User: I have a nanobody modelled against the target Ribosomal-protein-serine acetyltransferase, and I want to learn which side chains suit the surface it covers. These are the starting sequences, with residues counted straight along each chain rather than by an antibody numbering scheme.
Target: MTETIKVSESLELHAVAENHVKPLYQLICKNKTWLQQSLNWPQFVQSEEDTRKTVQGNVMLHQRGYAKMFMIFKEDELIGVISFNRIEPLNKTAEIGYWLDESHQGQGIISQALQALIHHYAQSGELRRFVIKCRVDNPQSNQVALRNGFILEGCLKQAEFLNDAYDDVNLYARIIDSQ
Starting binder: QVQLQESGGGLVAAGGSLRLSCAASGNTDSIFLMGWYRQAPGKERELVASIFLDGGALYADSVKGRFTISRDNAKNTVYLAMASLKPEDTAVYYCAAADRVGFFFFPYFPHSYQYWGQGTQVTVSS

Backbone model:
């Protein structure tokens, strides 16, 4: 049975699995130009095999708990990804990454997915500190963090290389104490 | 900030054995994978073996059955036991560690690893 986290009546998070390779590759290709505005990796996805390797690597990590990768499903359609890209087990801390299909923007989907994800892991006591890093000049990502109760903790100067430039990154965190 | 320190390289006759060690220090809490790469003159750096925290190991086909990777989690140290060494195994051996998922993650890609040692020379004479 695929690990799932219910988000709403129409939204679920599904743990990364082999059968996600083709729909994920197709979604990346559909959104490549949009994603490249804020992410440094879409240009390197040149074939379904590149996506297969990414999926296989993340299945290995997810099963072991060293990282987590969830597909965001609206009903039966894969529309995005939300993940813990780095986990510090002793500090009960995780860094969150996500992206969403351009045609599904503006519907509160990332906020709902984010809330479901962080509360799922906070309720179990596994994690308590959640981190989002986003470019200073990406207003959508900064608003997602702020709207979801994340607090700006600092600005990391020239911390991300994107589109031939080094850019500043805001570091946001949310602490959820269990029960 | 993670530092990796290799040791155990040297000169050995064909058919001989060596044991490499790599100790990790610094902020190691997030490290989930450590391993060994090697680079021969004029060739690209290639995976030799990697091992997850839980002991799951991966090997290049060229070293299967001859090399064994292991780890001591209490010491944050990985070991590469190399047996039945061949002149083709001559290379600089680099320790590598991963503590996050970048734009790709696949254990055979060098870009999946964020930290690298300075390397230790292994020379196998015929």
């Amino acid at each position: 049975m695929t690990e799932t986290i219910k988000v709403s009546e129409s939204l679920e998070l599904h743990a990364v699995a082999e059968n996600h390779v083709k729909p994920l590759y197709q979604l990346i290709c559909k959104n490549k130009t949009w994603l490249q505005q804020s992410l440094n990796w879409p240009q390197f996805v040149q074939s379904e095999e590149d996506t297969r390797k990414t999926v296989q690597g993340n299945v290995m990590l997810h099963q072991r708990g060293y990282a987590k990768m969830f597909m965001i499903f609206k009903e039966d359609e894969l529309i995005g990804v939300i993940s813990f890209n780095r986990i510090e087990p002793l500090n009960k801390t995780a860094e969150i990454g996500y992206w969403l299909d351009e045609s599904h923007q503006g519907q509160g989907i990332i906020s709902q997915a984010l809330q479901a994800l962080i509360h799922h892991y906070a309720q179990s006591g596994e994690l308590r500190r959640f981190v989002i890093k986003c470019r200073v000049d990406n207003p959508q990502s900064n608003q997602v963090a702020l709207r979801n109760g994340f607090i700006l903790e600092g600005c990391l100067k020239q911390a991300e290389f994107l589109n031939d430039a080094y850019d500043d990154v805001n570091l946001y965190a949310r602490i959820i104490d269990s029960q | 900030q993670v530092q990796l320190q290799e040791s155990g390289g040297g000169l050995v006759a064909a058919g001989g054995s060596l044991r490499l060690s790599c100790a990790a220090s610094g902020n190691t809490d997030s490290i989930f994978l450590m391993g060994w790469y090697r680079q021969a003159p004029g060739k690209e750096r290639e995976l030799v073996a990697s091992i997850f925290l839980d002991g799951g190991a991966l090997y290049a086909d060229s070293v299967k059955g001859r090399f064994t990777i292991s780890r001591d989690n209490a010491k944050n140290t990985v070991y590469l036991a190399m047996a039945s060494l061949k002149p083709e195994d001559t290379a600089v051996y680099y320790c590598a560690a991963a503590d996050r998922v970048g734009f790709f993650f696949f254990p055979y890609f060098p870009h999946s690893y964020q930290y690298w040692g300075q390397g230790t020379q292994v020379t196998v004479s015929s």
What does that surface look like?

Advisor: It is a mixed surface. One part is greasy and aromatic: the target's Trp41, Phe44 and Val45, with Met60, Leu61 and Tyr66 nearby. Around it lie positive charges, Lys53, Arg64, Arg86 and Lys133, and one negative charge, Glu88. The binder's third loop (CDR3) supplies a run of phenylalanines, Phe103 to Phe106, for the greasy part. Its Asp54 and Asp99 pair with the target's Arg64 and Arg86, while Asp29 and Ser30 in the first loop reach the strand around Ile87 and Leu90. Everything here, structures and outcomes alike, is computed; none of it has been measured in an assay.

User: Start with Phe106→Trp, in CDR3. The old phenylalanine rests against the aliphatic part of the target's Lys53 and little else. How does this variant compare with the starting design in its affinity for the target?

Advisor: It is predicted to outperform it, so Trp106 is carried forward into the current lead. The new side chain still covers Lys53 and now also reaches Gln56, Gly57 and Met60 on the target. The likely reason is size: a broader aromatic surface covers more of this helix.

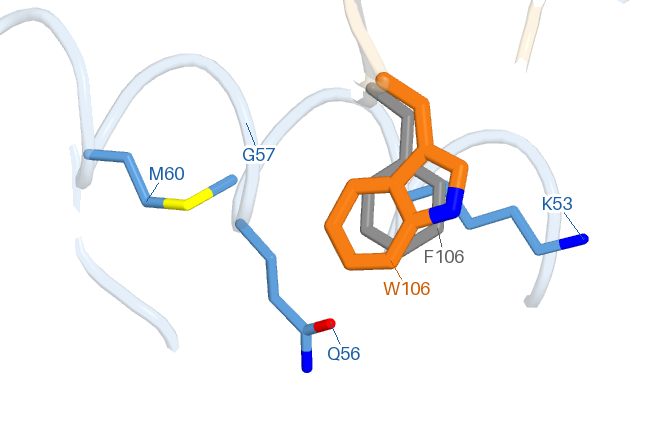
Phe106→Trp beside the target's Lys53, Gln56, Gly57 and Met60, with the old side chain in gray, the new one in orange and the target's residues in blue. In every panel, a dashed line is a polar contact in that particular model; the text goes by what most predictions agree on, which may be fewer bonds.

User: Next is Phe103→Leu, also in CDR3. In the current lead, Phe103 sits among the target's Leu24, Ile28, Trp41, Val45, Thr54 and Met69. True or false: this variant would outperform the current lead in binding the target?

Advisor: False; the prediction is that it would underperform, and Phe103 stays. Leu103 touches only Trp41 and Trp99. Nearby, Trp106 loses Gly57, and Phe109 trades Lys53 for Phe44. Leucine is smaller and has no aromatic ring, which probably leaves this pocket less well filled.

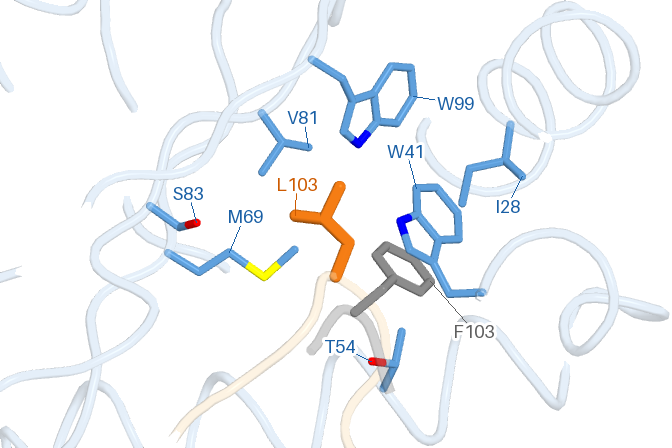
Phe103→Leu, with the target's Ile28, Trp41, Thr54, Met69, Val81, Ser83 and Trp99.

User: Now three swaps at once in CDR3: Asp99→Glu, Phe104→Asn and Phe105→Met. Asp99 forms a salt bridge with the target's Arg86, Phe104 lies against Trp41, Phe44 and Val45, and Phe105 covers Gly57 and Leu61. Is the effect on binding increased, decreased or unchanged?

Advisor: Decreased, and by a large margin in the predictions, so none of the three is kept. Glu99 holds Arg86 only through a backbone hydrogen bond, Asn104 keeps only Trp41, and Met105 has no lasting contact. The whole binder also settles differently, and Asp29 loses its contacts with Glu88 and Leu90. Losing two aromatic side chains from a greasy surface is a plausible cause, but the swaps come together and can't be ranked.

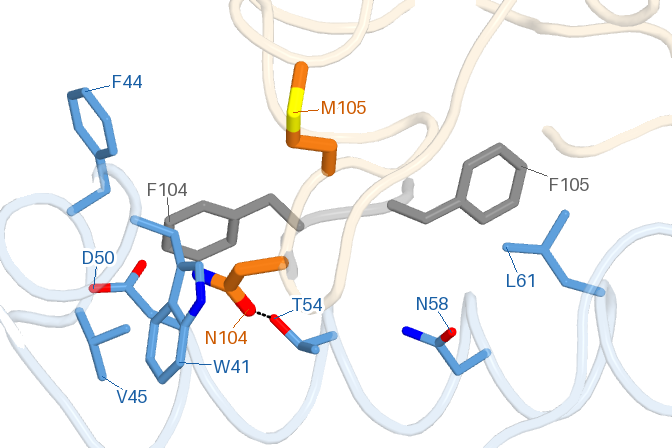
Phe104→Asn and Phe105→Met, near the target's Trp41, Phe44, Val45, Asp50, Thr54, Asn58 and Leu61.

User: Consider His111→Arg, towards the end of CDR3. His111 has no lasting contact with the target. Would you keep this variant or drop it?

Advisor: Keep it; binding is predicted to improve, and Arg111 joins Trp106 in the current lead. The new side chain lies against the target's Phe44. Arginine is longer than histidine, which probably lets it use a stretch of surface that was going spare.

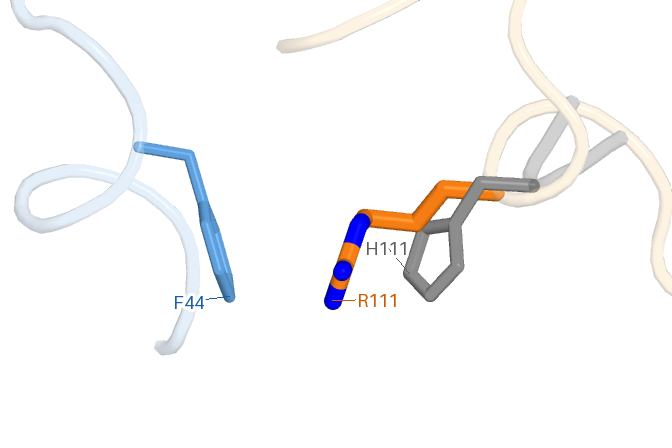
His111→Arg, with the target's Phe44.

User: Then Val101→Ala, early in CDR3. Val101 meets the target's Asn85 through a backbone-to-backbone hydrogen bond. After this swap, how well does the binder bind?

Advisor: Probably better than before, by the same kind of prediction, so Ala101 is carried forward too. The backbone hydrogen bond to Asn85 is still there, and no other contact changes. The contacts therefore don't explain the gain; they show only that valine's extra bulk isn't needed for that bond.

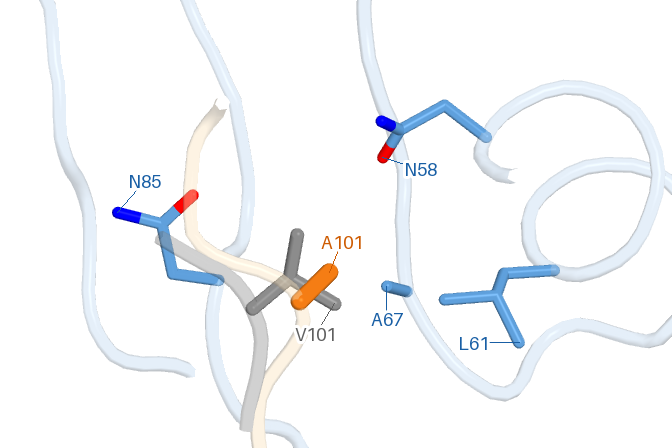
Val101→Ala, near the target's Asn58, Leu61, Ala67 and Asn85.

User: Back to position 103, this time with a polar residue: Phe103→Gln. In the current lead, Phe103 lies against the target's Leu24, Ile28, Trp41, Thr54 and Met69, and its backbone bonds to Asn58. Should this swap be avoided?

Advisor: Not necessarily; it is predicted to be neutral, and the current lead stays as it is. Gln103 rests against Trp41, Val81 and Trp99 and hydrogen-bonds to Ser83 and Trp99. The backbone bond to Asn58 passes to the neighbouring Gly102. Glutamine seems to replace lost greasy contact with polar bonds, something leucine could not do here.

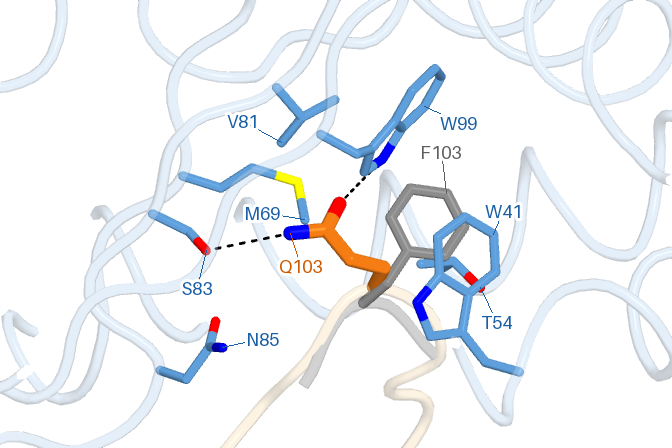
Phe103→Gln, among the target's Trp41, Thr54, Met69, Val81, Ser83, Asn85 and Trp99.

User: Let's move to the second loop, CDR2, with Leu53→Tyr. Leu53 lies against the target's Tyr66. How does this variant compare with the current lead in affinity?

Advisor: It is predicted to match the lead closely, so Leu53 stays. Tyr53 still touches only Tyr66, while Pro107 in CDR3 lets go of Met60. A larger aromatic side chain finds no new partner here, which probably explains why nothing is gained.

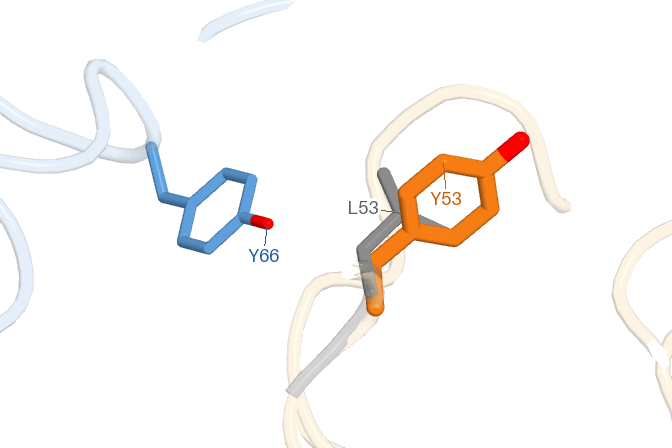
Leu53→Tyr, facing the target's Tyr66.

User: In the first loop, CDR1, take Ser30→Arg. Ser30 sits against the target's Arg86, and its side chain hydrogen-bonds to the backbone of Ile87. True or false: this variant would outperform the current lead?

Advisor: False; it is expected to underperform, and Ser30 stays. Arg30 does gain a salt bridge with the target's Glu88, but it also brings a positive charge close to Arg86. Next to it, Asp29 loses its contacts with Glu88 and Leu90. Repulsion between like charges probably offsets the new salt bridge.

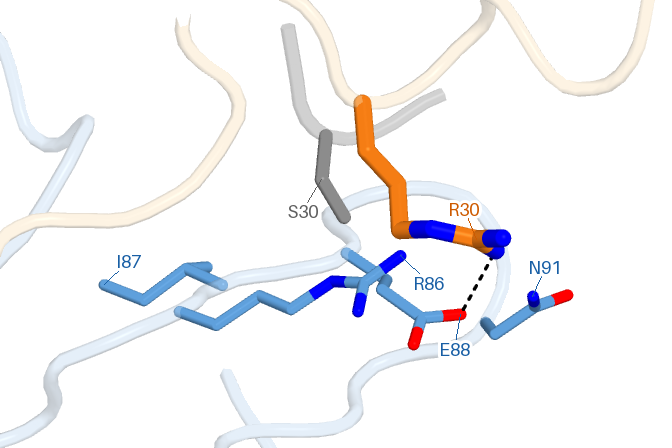
Ser30→Arg, with the target's Arg86, Ile87, Glu88 and Asn91.

User: Position 103 again, now keeping a ring: Phe103→Tyr. The phenylalanine has the same neighbours as before, Leu24, Ile28, Trp41, Thr54 and Met69, plus the backbone bond to Asn58. Is binding increased, decreased or unchanged?

Advisor: Unchanged, as far as the predictions can tell, so Phe103 remains in the current lead. Tyr103 keeps Ile28, Trp41 and Thr54, picks up Val45, and loses Leu24 and Met69. It also hydrogen-bonds to Thr51, and its backbone bonds to Thr54 instead of Asn58. The aromatic ring is retained, and the added polar contact probably balances the greasy contacts that go.

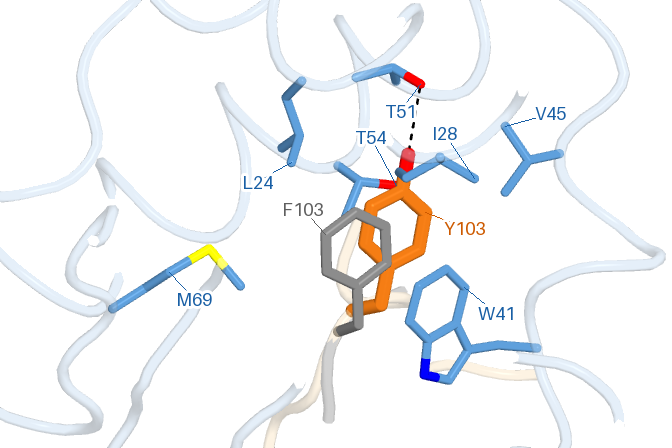
Phe103→Tyr, among the target's Leu24, Ile28, Trp41, Val45, Thr51, Thr54 and Met69.

User: What about Asp54→Ile in CDR2? Asp54 makes a salt bridge with the target's Arg64, and its backbone bonds to Tyr66. Would you keep this variant or drop it?

Advisor: Drop it; binding is predicted to suffer, and Asp54 stays. Ile54 holds on to Arg64 and Tyr66 by backbone hydrogen bonds alone, and its neighbour Phe52 loses Tyr66. Isoleucine carries no charge, so it can't replace the salt bridge, and that is the likeliest cost.

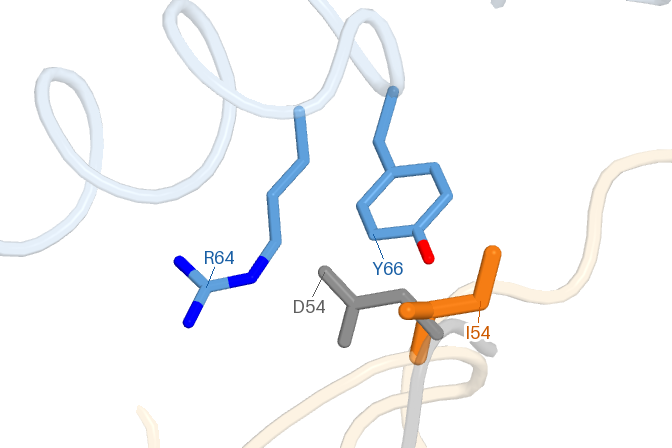
Asp54→Ile, beside the target's Arg64 and Tyr66.

User: Now another charged residue, with Asp99→Gly in CDR3. Asp99 forms the salt bridge with the target's Arg86. After this swap alone, how well does the binder bind?

Advisor: Probably about as well as before, according to the model, so Asp99 stays in the current lead. Gly99 only grazes Asn85 and Arg86. Asp29 gains a hydrogen bond to the backbone of Asn91, while Ser30 loses its bond to the backbone of Ile87. This salt bridge seems to matter less than the one at Asp54, perhaps because Arg86 has other binder residues around it.

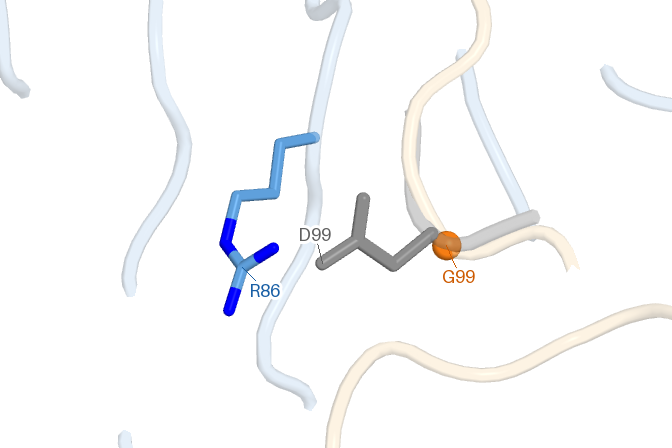
Asp99→Gly, with the target's Arg86.

User: Here is another triple: Leu53→Ala, Gly102→Asp and Phe103→Gln. Leu53 lies against the target's Tyr66, Gly102 hardly meets Asn58, and Phe103 has its greasy neighbours around Trp41 and Met69. Should this combination be avoided?

Advisor: No; it is predicted to boost binding, and all three swaps are carried forward. Ala53 still touches Tyr66, Asp102 lies against Trp41, and Gln103 contacts Trp41, Met69 and Val81 and hydrogen-bonds to Trp99. Phe104 gains Trp41 and Thr54, and Arg111 now hydrogen-bonds to Asn40. On the other side, Asp29 moves away from Glu88 and Pro107 loses Met60. Phe103→Gln alone was neutral, so it doesn't account for the gain by itself; how the three share the credit is unresolved.

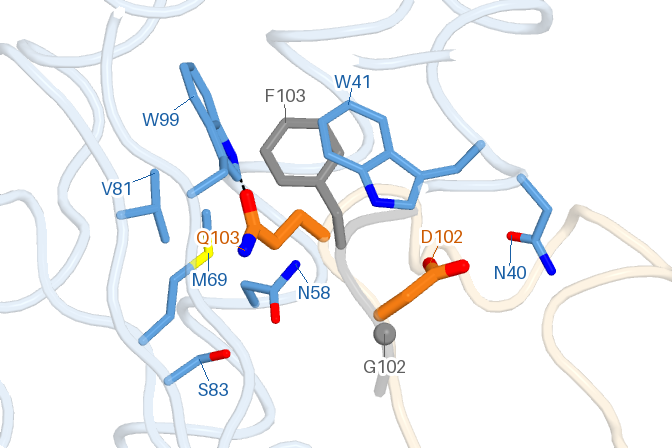
Phe103→Gln and Gly102→Asp, near the target's Asn40, Trp41, Asn58, Met69, Val81, Ser83 and Trp99.

User: From that lead, try Asp29→Ile, Gln103→Leu and Phe104→Thr together. Asp29 touches Leu90 and hydrogen-bonds to its backbone, Gln103 has the contacts you just gave, and Phe104 covers Trp41, Phe44, Val45, Asp50 and Thr54. How does this variant compare with the current lead?

Advisor: It is predicted to fall short, so all three old residues stay. Ile29 touches Glu88 and Leu90 but no longer bonds to the Leu90 backbone. Leu103 finds Leu24, Trp41, Met69 and Trp99, and Thr104 keeps only Trp41 and Phe44. Arg111 also loses its bond to Asn40. Threonine is much smaller than phenylalanine, so thinner cover at position 104 probably contributes, though the three effects can't be separated.

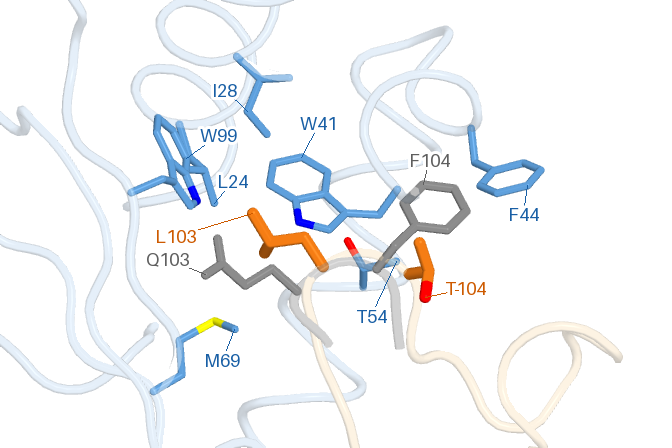
Gln103→Leu and Phe104→Thr, among the target's Leu24, Ile28, Trp41, Phe44, Thr54, Met69 and Trp99.

User: One more set spans all three loops: Asp29→Asn, Phe52→Leu and Arg100→Ser. Asp29 holds Leu90, and Phe52 covers Met60, Arg64 and Tyr66. Arg100 lies against Arg86, near Lys133 as well, and forms a salt bridge with Glu95. True or false: this variant would outperform the current lead?

Advisor: False; it is predicted to do far worse, and none of the swaps is kept. Asn29 has no lasting contact, and Ser100 just skims Arg86. Leu52 keeps its neighbours and adds Leu61, yet the binder as a whole shifts on the target. Serine is short and uncharged, so losing the Glu95 salt bridge may be part of the cost, but the shares are unknown.

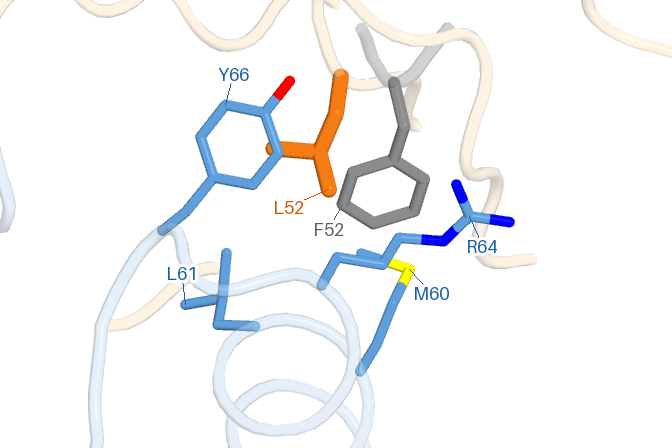
Phe52→Leu, with the target's Met60, Leu61, Arg64 and Tyr66.

User: Finally, a single swap at 104: Phe104→Trp. The phenylalanine lies against the target's Trp41, Phe44, Val45, Asp50 and Thr54. Is the effect on binding increased, decreased or unchanged?

Advisor: Decreased, and strongly, in the predictions; Phe104 stays. Trp104 keeps Trp41 and Thr54 but leaves Phe44, Val45 and Asp50 for Leu24, Met69, Val81 and Trp99. The binder shifts, and Ser30 and Ala53 lose their contacts with Arg86 and Tyr66. The larger ring probably doesn't fit where phenylalanine did.

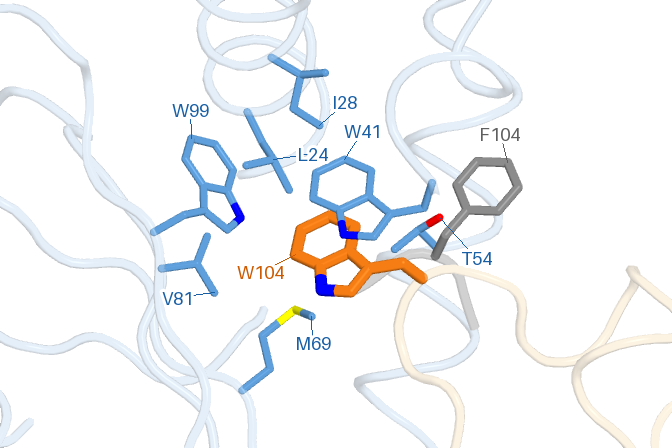
Phe104→Trp, among the target's Leu24, Ile28, Trp41, Thr54, Met69, Val81 and Trp99.

User: So which design is best overall?

Advisor: It is the one carrying Leu53→Ala, Val101→Ala, Gly102→Asp, Phe103→Gln, Phe106→Trp and His111→Arg. It is predicted to bind far better than the starting design, though whether it really binds is unknown.
Final binder: QVQLQESGGGLVAAGGSLRLSCAASGNTDSIFLMGWYRQAPGKERELVASIFADGGALYADSVKGRFTISRDNAKNTVYLAMASLKPEDTAVYYCAAADRADQFFWPYFPRSYQYWGQGTQVTVSS

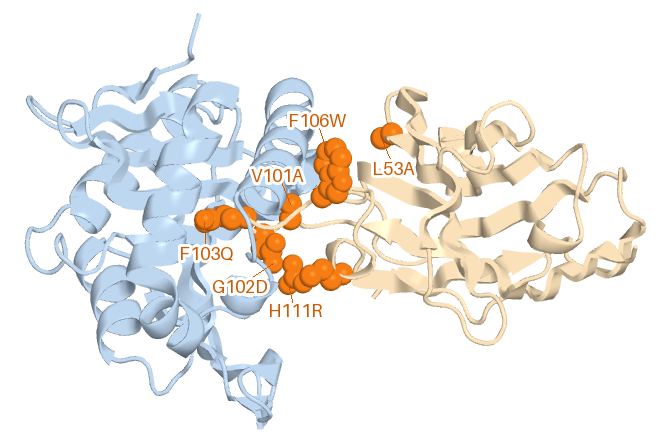
The whole final complex, with the target in pale blue, the binder in pale orange, and the side chains that differ from the start as orange spheres.

User: What does this target want from a binder, then?

Advisor: The predictions favor aromatic side chains of the right size on the greasy surface. At 106, tryptophan beats phenylalanine over Lys53 to Met60. At 104, phenylalanine suits the Trp41, Phe44 and Val45 area: tryptophan alone is much worse, and the smaller asparagine and threonine appear only in losing combinations. Position 103 is more forgiving, taking phenylalanine, tyrosine or glutamine, but leucine does worse alone and also appears in a losing set.

For charge, they favor an aspartate at 54 facing Arg64. Aspartate at 99 looks dispensable, since glycine does about as well. At 30, a small serine is better than an arginine close to Arg86, while at 111 an arginine reaching Phe44 helps. Alanine at 101 is favored for reasons the contacts don't show, and 53 tolerates changes in size.

Some positions stay uncertain. Asp29, Phe52, Arg100 and Phe105 change only within losing combinations, so keeping them is the cautious choice, and the benefit of Asp102 is never isolated. What to avoid is clearer: thinning the aromatic cover, oversizing 104, removing the charge at 54, and adding positive charge beside Arg86.